A binder for this site has to cover exposed hydrocarbon on a largely helical surface while accommodating the acidic and basic side chains scattered around it. Nonpolar groups gain from leaving water, whereas charged groups pay for burial unless they find a partner. The target is a VPS37 C-terminal domain-containing protein from Rotaria sp. Silwood1, possibly just one domain of it.

Target sequence: MMNGYYNYNDGGLNEARSRINQMSFEDLKRLMNSDDEVTKFVRSLSELQQIETIKESLKENIKRLALCNLEQEPILIHEKQKLAQLHDELRKIKEKYDSIRGDYDDQTGETNPDMIYALLQTAASELERKTEVCKS

The starting design is an 81-residue minibinder: SGKSLKELVEELEELIESGAPVGAINRKALEVIDYMDKNEKDDYDAVYRYPLKMYFEVVKLVKERLGLPTEEAEEELEELA

The predicted pose of the binder on its target:
Amino acid sequence: MMNGYYNYNDGGLNEARSRINQMSFEDLKRLMNSDDEVTKFVRSLSELQQIETIKESLKENIKRLALCNLEQEPILIHEKQKLAQLHDELRKIKEKYDSIRGDYDDQTGETNPDMIYALLQTAASELERKTEVCKS
Amino acid sequence: SGKSLKELVEELEELIESGAPVGAINRKALEVIDYMDKNEKDDYDAVYRYPLKMYFEVVKLVKERLGLPTEEAEEELEELA
């Protein structure tokens, strides 16, 4: 049946024909006068009851799937928040590391040669100026 | 009229297979359940055309047994084919 659906004309129609051939004329007249009675008769056929069973099973499976999916959403949100928090913590650690490394570089005296030369020339000029002031 | 049960189920299956967002899958699944709950009296639309075909087959059989004309039922069955 589930493999592309059963041939509807073989099983259900044969059952319907058999049951109708066994009905009294009074019962047949009742069916002719009521669409609801025809619908009830059709629903009582074993092939239609199988379809109803499949419908109920599908409904239950869909309900379980929907509930499972609803449970997944808050878990995903929580994991995204956790990841964002970890990224922020890594950023703070990197900033502290960069600051410490910068302090170490300043303290070990990695000095720009042009700055040293400029300082020496300033010091020499200052010494020359002081010598001239003392002459007068 | 709206979509049939078969169409809704096929849409749900396609959303699941394509990896759609969870909210979309849930919304479609609840739509299918709502359709099933609201359309129990209209089972002919709930399951693709087979119950409606069987309804007219039964009408035809009853008319044959009563000696009444079957042409109206036969026309309905041809439209469903």

All structures and effects on binding described here are computed, not measured. Each candidate makes replacements in the reference, meaning the best binder design so far.

The binder's Ala46 begins helix 3 and has no steady contact with the target. Is predicted binding enhanced by A46P?

Prediction: Yes, enhanced, and this candidate becomes the reference. Pro46 makes no lasting contact either, but binder Val47 now meets target Lys55 and binder Met54 reaches target Leu48. Binder Glu40 moves away from the like-charged target Glu52, and binder Met36 leaves target Lys59. Proline suits the start of a helix and may help by adjusting how this one sits.

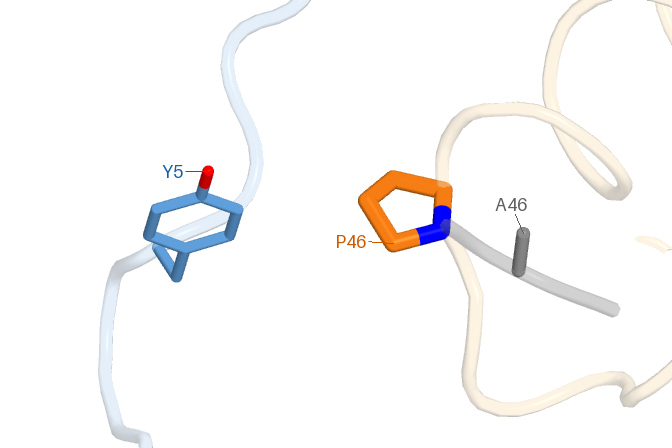
A46P near target Tyr5, with the old binder laid onto the new pose, the old side chain gray, the new one orange and the target's residues blue. Only one of the repeated predictions is pictured each time, with dashes for its possible hydrogen bonds; the text counts only contacts that most of the models share.

In helix 3, binder Pro51 touches target Leu48, while binder Met54 lies against target Gly12, Leu13, Val42, Leu45 and Leu48. Is modelled binding impaired by P51R with M54I?

Prediction: Not at all; it is greatly enhanced, and both replacements join A46P in the reference. Arg51 forms a salt bridge with target Glu52, although it also rests against the positive target Arg43. Ile54 keeps target Leu13, Val42 and Leu48. The new charge pair and a less flexible hydrophobic side chain may both contribute, but their shares cannot be separated.

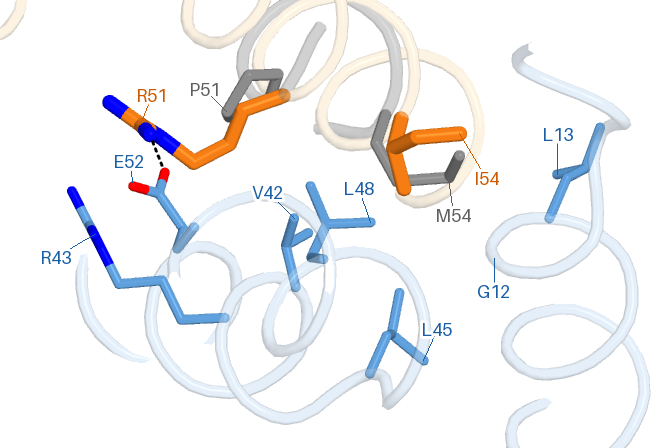
P51R and M54I among target Leu13, Val42, Arg43, Leu48 and Glu52.

Binder Phe56, in helix 3, has no regular partner on the target. What happens to computed binding if we go with F56Y?

Prediction: It is roughly unchanged, so the reference stays. Tyr56 finds no partner either, and its added hydroxyl probably has nothing to offer the interface.

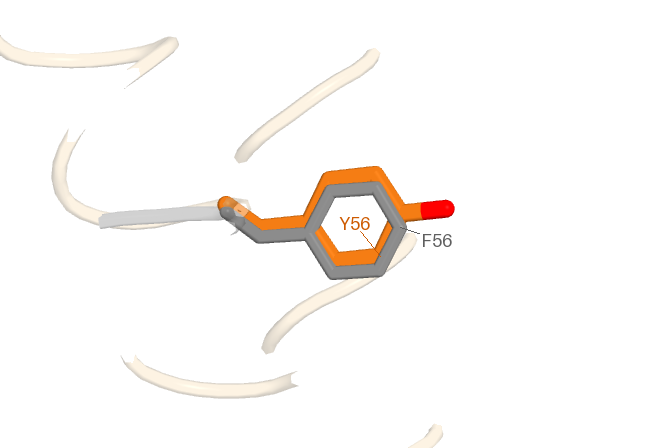
F56Y, with no target residue near enough to be drawn.

Binder Met36, in helix 2, rests on target Lys59, and binder Asp45, in the following loop, forms a salt bridge with target Lys55. Can M36F with D45L be expected to benefit engagement of the target?

Prediction: No, the pair is strongly detrimental and is discarded. Phe36 still touches target Lys59, but Leu45 loses contact, and the bridge from binder Glu40 to target Arg43 also disappears. Lost charge pairing is a plausible cause, though the bulkier ring may share the blame.

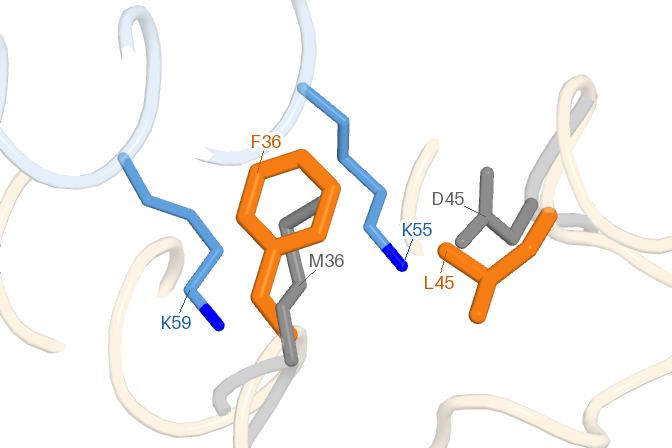
M36F and D45L beside target Lys55 and Lys59.

From helix 3, binder Lys53 makes a salt bridge with target Asp10. Does K53N sacrifice predicted binding strength?

Prediction: No, strength is preserved, and the reference stands. The shorter, neutral Asn53 no longer engages the target. The bridge may be worth little because water solvates the separate charges about as well.

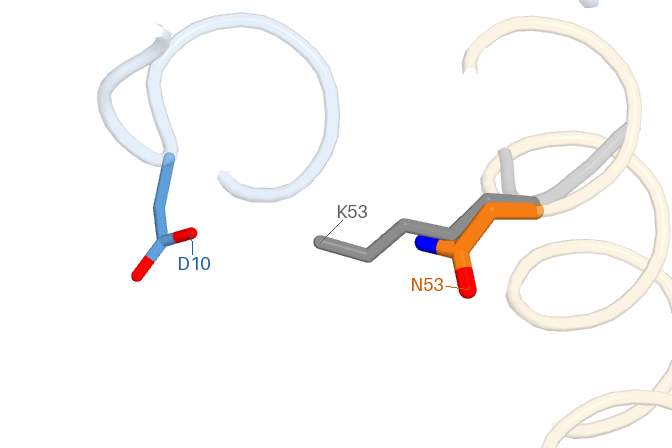
K53N next to target Asp10.

Binder Val58, in helix 3, nestles against target Ile20, Phe41 and Val42. Does the V58G candidate retain less modelled affinity than the reference?

Prediction: Yes, it retains less, so valine stays. Gly58 only grazes target Ile20, and binder Asn26 loses its hydrogen bond to target Asn69. Glycine probably leaves a hydrophobic hollow unfilled, and it may also loosen the helix.

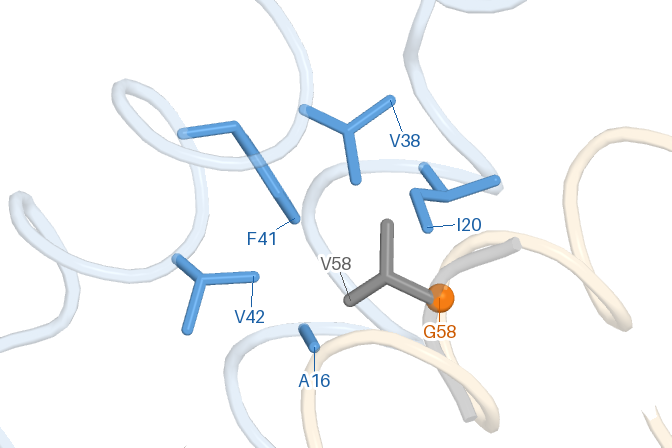
V58G facing target Ile20, Phe41 and Val42.

One turn along, binder Leu61 lies against target Arg17 and Ile20. Is computed binding enhanced by L61I?

Prediction: No, it is essentially unaltered, and leucine is kept. Ile61 touches the same residues, although binder Arg65 loses a hydrogen bond to the backbone of target Asn21. This spot appears tolerant of different branching.

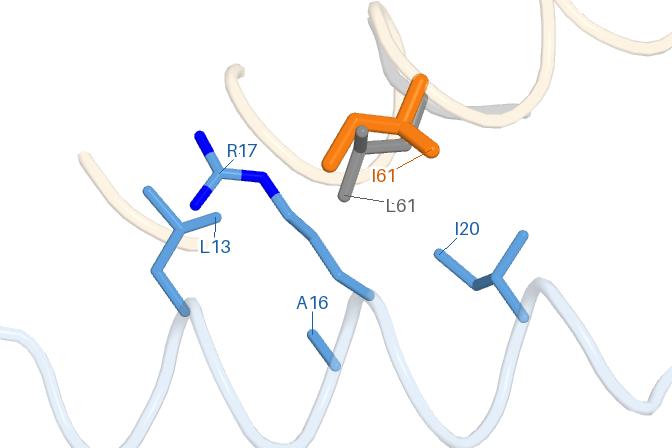
L61I with target Leu13, Ala16, Arg17 and Ile20.

Binder Ile33, in helix 2, contacts target Lys59 and Ile62, while the binder's loop residue Asp45 pairs with target Lys55. Is predicted binding impaired by I33L with D45N?

Prediction: Yes, impaired, and neither is carried forward. Leu33 keeps both contacts and adds target Lys63, but Asn45 has no stable partner. Binder Asn26 and Met36 also let go of target Asn69 and Lys59, respectively. A second setback on removing Asp45 suggests that its charge matters, although neither candidate changes it alone.

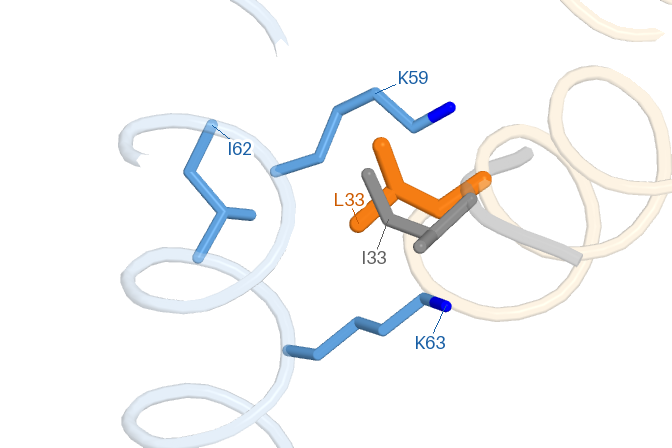
I33L against target Lys59, Ile62 and Lys63.

Binder Leu68 sits in the loop after helix 3, without a persistent target contact in the reference. What happens to modelled binding with L68I?

Prediction: Nothing much, and the reference is unchanged. Ile68 likewise fails to settle on the target, so exchanging these isomers probably leaves the interface undisturbed.

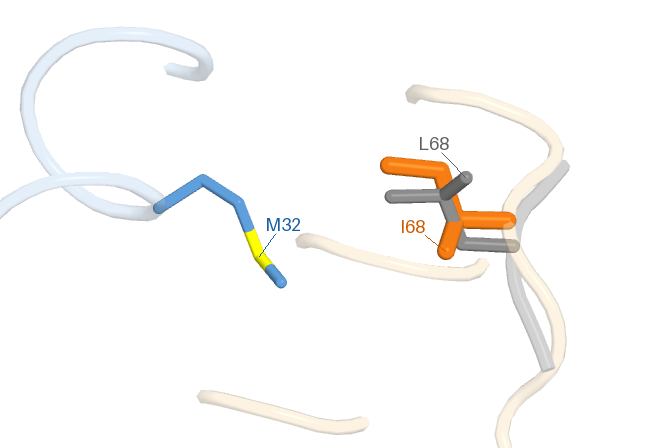
L68I near target Met32.

In the binder's loop between helices 2 and 3, Glu40 bridges to target Arg43, while Tyr44 makes no consistent contact. Can E40P with Y44E be regarded as beneficial for predicted engagement?

Prediction: No, the combination is detrimental and is dropped. Neither new residue holds on to the target. Binder Asp37 gains a salt bridge with target Lys63, but binder Arg51 stops leaning on target Arg43, and binder Asn26 loses its hydrogen bond to target Asn69. The cost could come from the missing Glu40 bridge or from a reshaped loop.

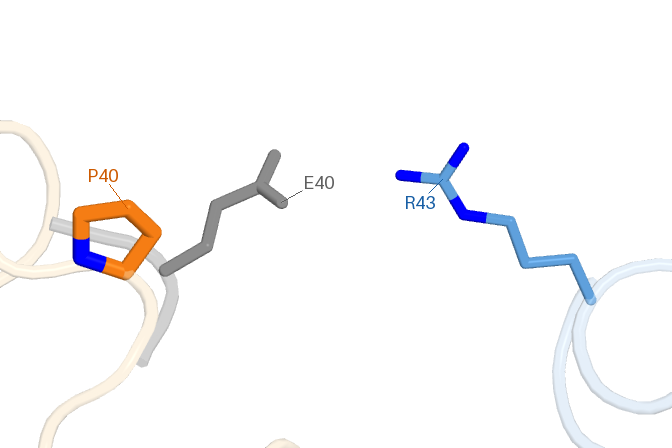
E40P beside target Arg43.

Binder Glu40 pairs with target Arg43, and binder Ile54 fits among target Leu13, Val42 and Leu48. Does E40W with I54W sacrifice computed binding strength?

Prediction: Yes, a great deal of it, so the reference holds. Trp40 gives up the salt bridge and merely brushes target Lys55. Trp54 touches target Gly12, Leu13, Leu45 and Leu48, but neither it nor binder Tyr55 reaches target Val42. An indole may be too large to seat well here, though its effect is entangled with the lost charge.

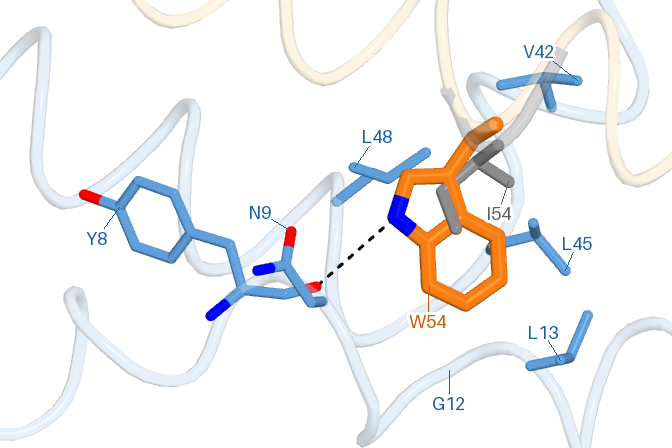
I54W amid target Gly12, Leu13, Val42, Leu45 and Leu48.

Binder Asp37, in helix 2, bridges to target Lys59 but lies near the like charge of target Glu56. Is modelled binding enhanced by D37N?

Prediction: No, it is essentially unaltered, and aspartate remains. Asn37 hydrogen-bonds to target Lys59. Relief from repulsion may offset the weaker attraction.

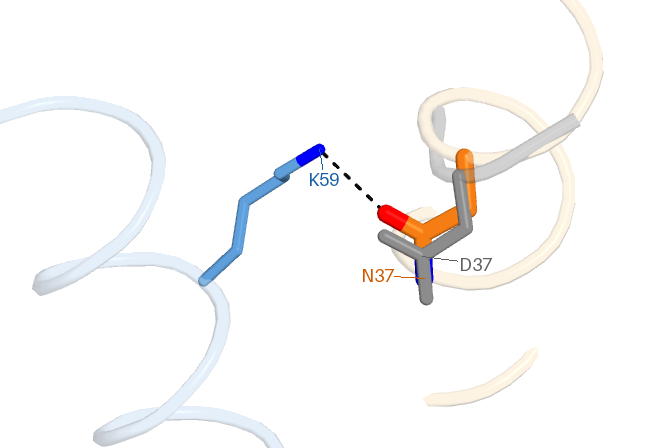
D37N next to target Lys59.

The binder's loop residue Leu68 has no settled partner on the target. Is predicted binding impaired by L68H?

Prediction: No, it is preserved, with no change of reference. His68 reaches target Met32 as binder Lys63 leaves it. Binder Val58 gains target Val38, while binder Arg65 loses a hydrogen bond to the backbone of target Met23. These small exchanges may cancel.

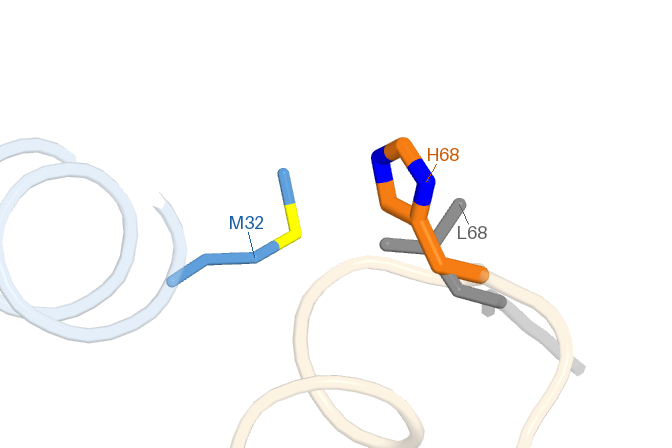
L68H beside target Met32.

Binder Tyr55, in helix 3, hydrogen-bonds to target Asp35 and covers target Val38, Thr39 and Val42. What happens to computed binding if we go with Y55R?

Prediction: It stays about level, and tyrosine is retained. Arg55 forms a salt bridge with target Asp35, hydrogen-bonds to that residue's backbone and to target Thr39, and still touches both valines. Binder Ile54, however, loses target Val42. The added polar contacts may only repay that loss and the cost of partly dehydrating a charge.

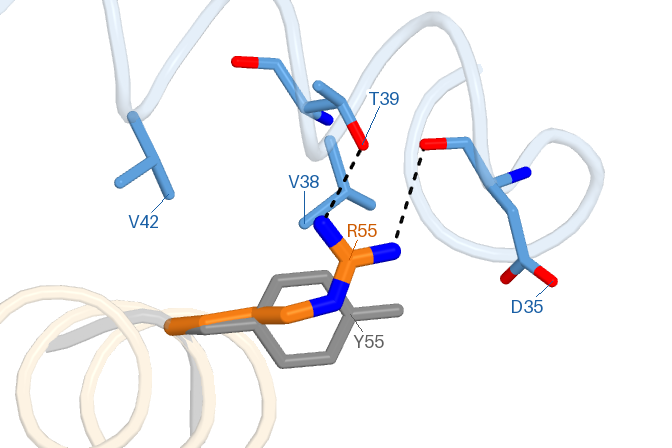
Y55R with target Asp35, Val38, Thr39 and Val42.

Binder Leu61 rests on target Arg17 and Ile20. Can L61Y be expected to benefit engagement of the target?

Prediction: No, it is inconsequential and is not adopted. Tyr61 keeps both partners and adds contact and a hydrogen bond with target Asn21. Binder Arg65 trades its bonds to the backbone of target Asn21 and Met23 for one to the Asn21 side chain. Binder Val59 gains target Met32 as binder Val58 loses target Ile20. The ring seems to redistribute contacts without net gain.

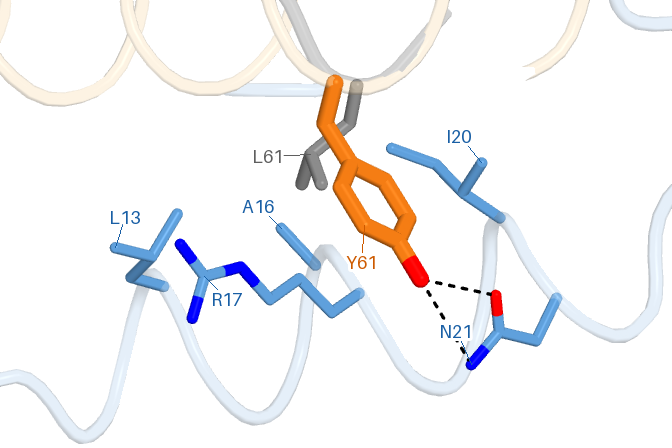
L61Y against target Arg17, Ile20 and Asn21.

Binder Leu61 contacts target Arg17 and Ile20 from within helix 3, whereas binder Leu68 has no firm contact from its loop. Does the candidate with L61P and L68K retain less predicted affinity than the reference?

Prediction: Yes, it retains less and is set aside. Neither new residue steadily touches the target. Binder Tyr50, Arg51 and Ile54 gain contacts, but binder Tyr55 loses its hydrogen bond to target Asp35 and its contact with target Val42, and binder Val58 leaves target Ile20. Proline lacks the amide hydrogen needed within a helix, making it the likelier cause, though Lys68 is not tested alone.

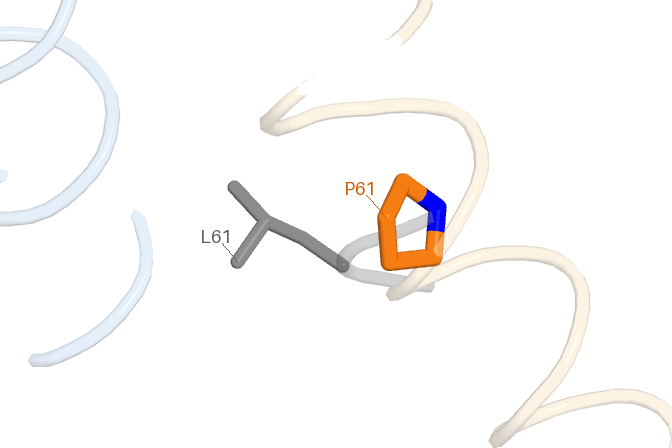
L61P, with the old binder laid onto the new pose and no target residue close enough to be drawn.

In helix 3, binder Tyr50 touches target Tyr8, Glu47, Leu48 and Ile51, hydrogen-bonding to the glutamate. Binder Arg51 lies against target Arg43 and bridges to target Glu52. Is modelled binding enhanced by Y50H with R51N?

Prediction: No, diminished, so the reference stays. His50 keeps only target Tyr8 and Ile51, and Asn51 touches target Leu48. The salt bridges to target Glu52 and Arg43 vanish, the latter from binder Glu40, and binder Ile54 loses target Val42. Reduced nonpolar coverage and lost charge pairing could each contribute.

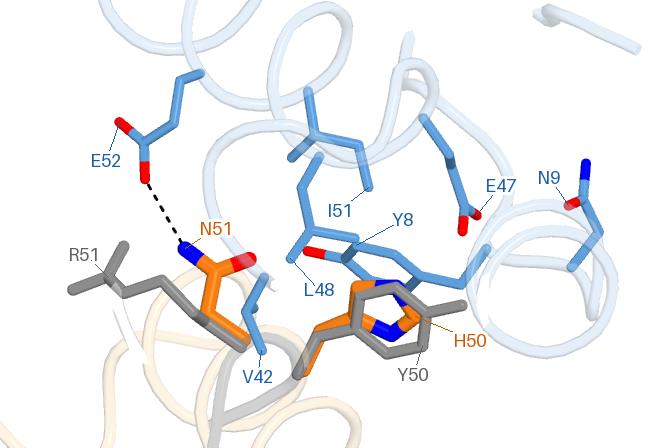
Y50H and R51N among target Tyr8, Glu47, Leu48, Ile51 and Glu52.

Binder Tyr50 hydrogen-bonds to target Glu47 and also touches target Tyr8, Leu48 and Ile51, while binder Leu61 meets target Arg17 and Ile20. Does Y50F with L61M sacrifice predicted binding?

Prediction: No, it is preserved, and the reference stands. Phe50 retains only target Leu48 and Ile51, while Met61 keeps leucine's partners and adds target Leu13 and Ala16. The tyrosine hydroxyl appears dispensable, unless methionine is compensating for its loss.

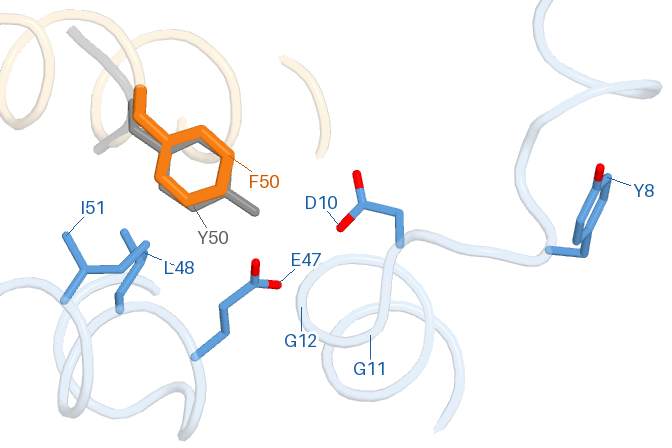
Y50F near target Tyr8, Glu47, Leu48 and Ile51.

The best design overall carries A46P, P51R and M54I. It is predicted to bind far better than the starting design, and its interface is modelled with confidence.

Final sequence: SGKSLKELVEELEELIESGAPVGAINRKALEVIDYMDKNEKDDYDPVYRYRLKIYFEVVKLVKERLGLPTEEAEEELEELA

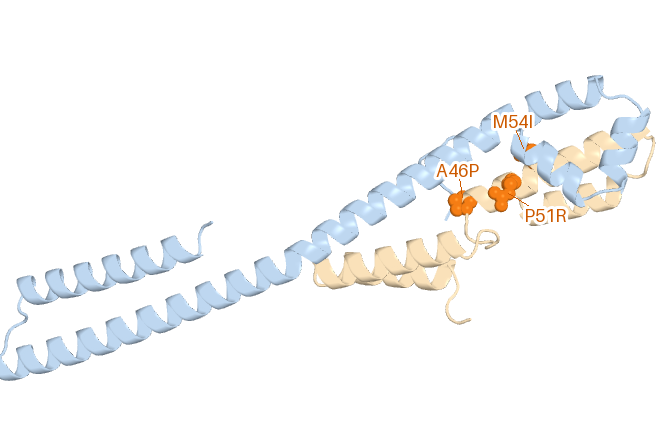
The whole final complex, with the target pale blue, the binder pale orange and the side chains changed by A46P, P51R and M54I as orange spheres.

The predictions favor a binder whose helix 3 lays nonpolar side chains across target Leu13, Ile20, Phe41, Val42 and Leu48. On the binder, that means tyrosine or perhaps phenylalanine at 50, a compact hydrophobic residue such as isoleucine at 54, and valine at 58. Position 61 accepts leucine, isoleucine, tyrosine and apparently methionine, while 55 accepts tyrosine or arginine. Proline is favored at 46, where the helix begins. Binder Asn26, Val62, Arg65 and Leu66 extend the modelled interface, but no replacement tests them.

Around this core, the predictions favor binder Arg51, Glu40 and Asp45 opposite target Glu52, Arg43 and Lys55, respectively, although the evidence for each comes from paired replacements. Binder positions 37, 53, 56 and 68 are indifferent to the single replacements tried. The changes to avoid are glycine at 58 and, with less certainty about individual blame, tryptophan at 54, proline at 61 and removal of those three charges.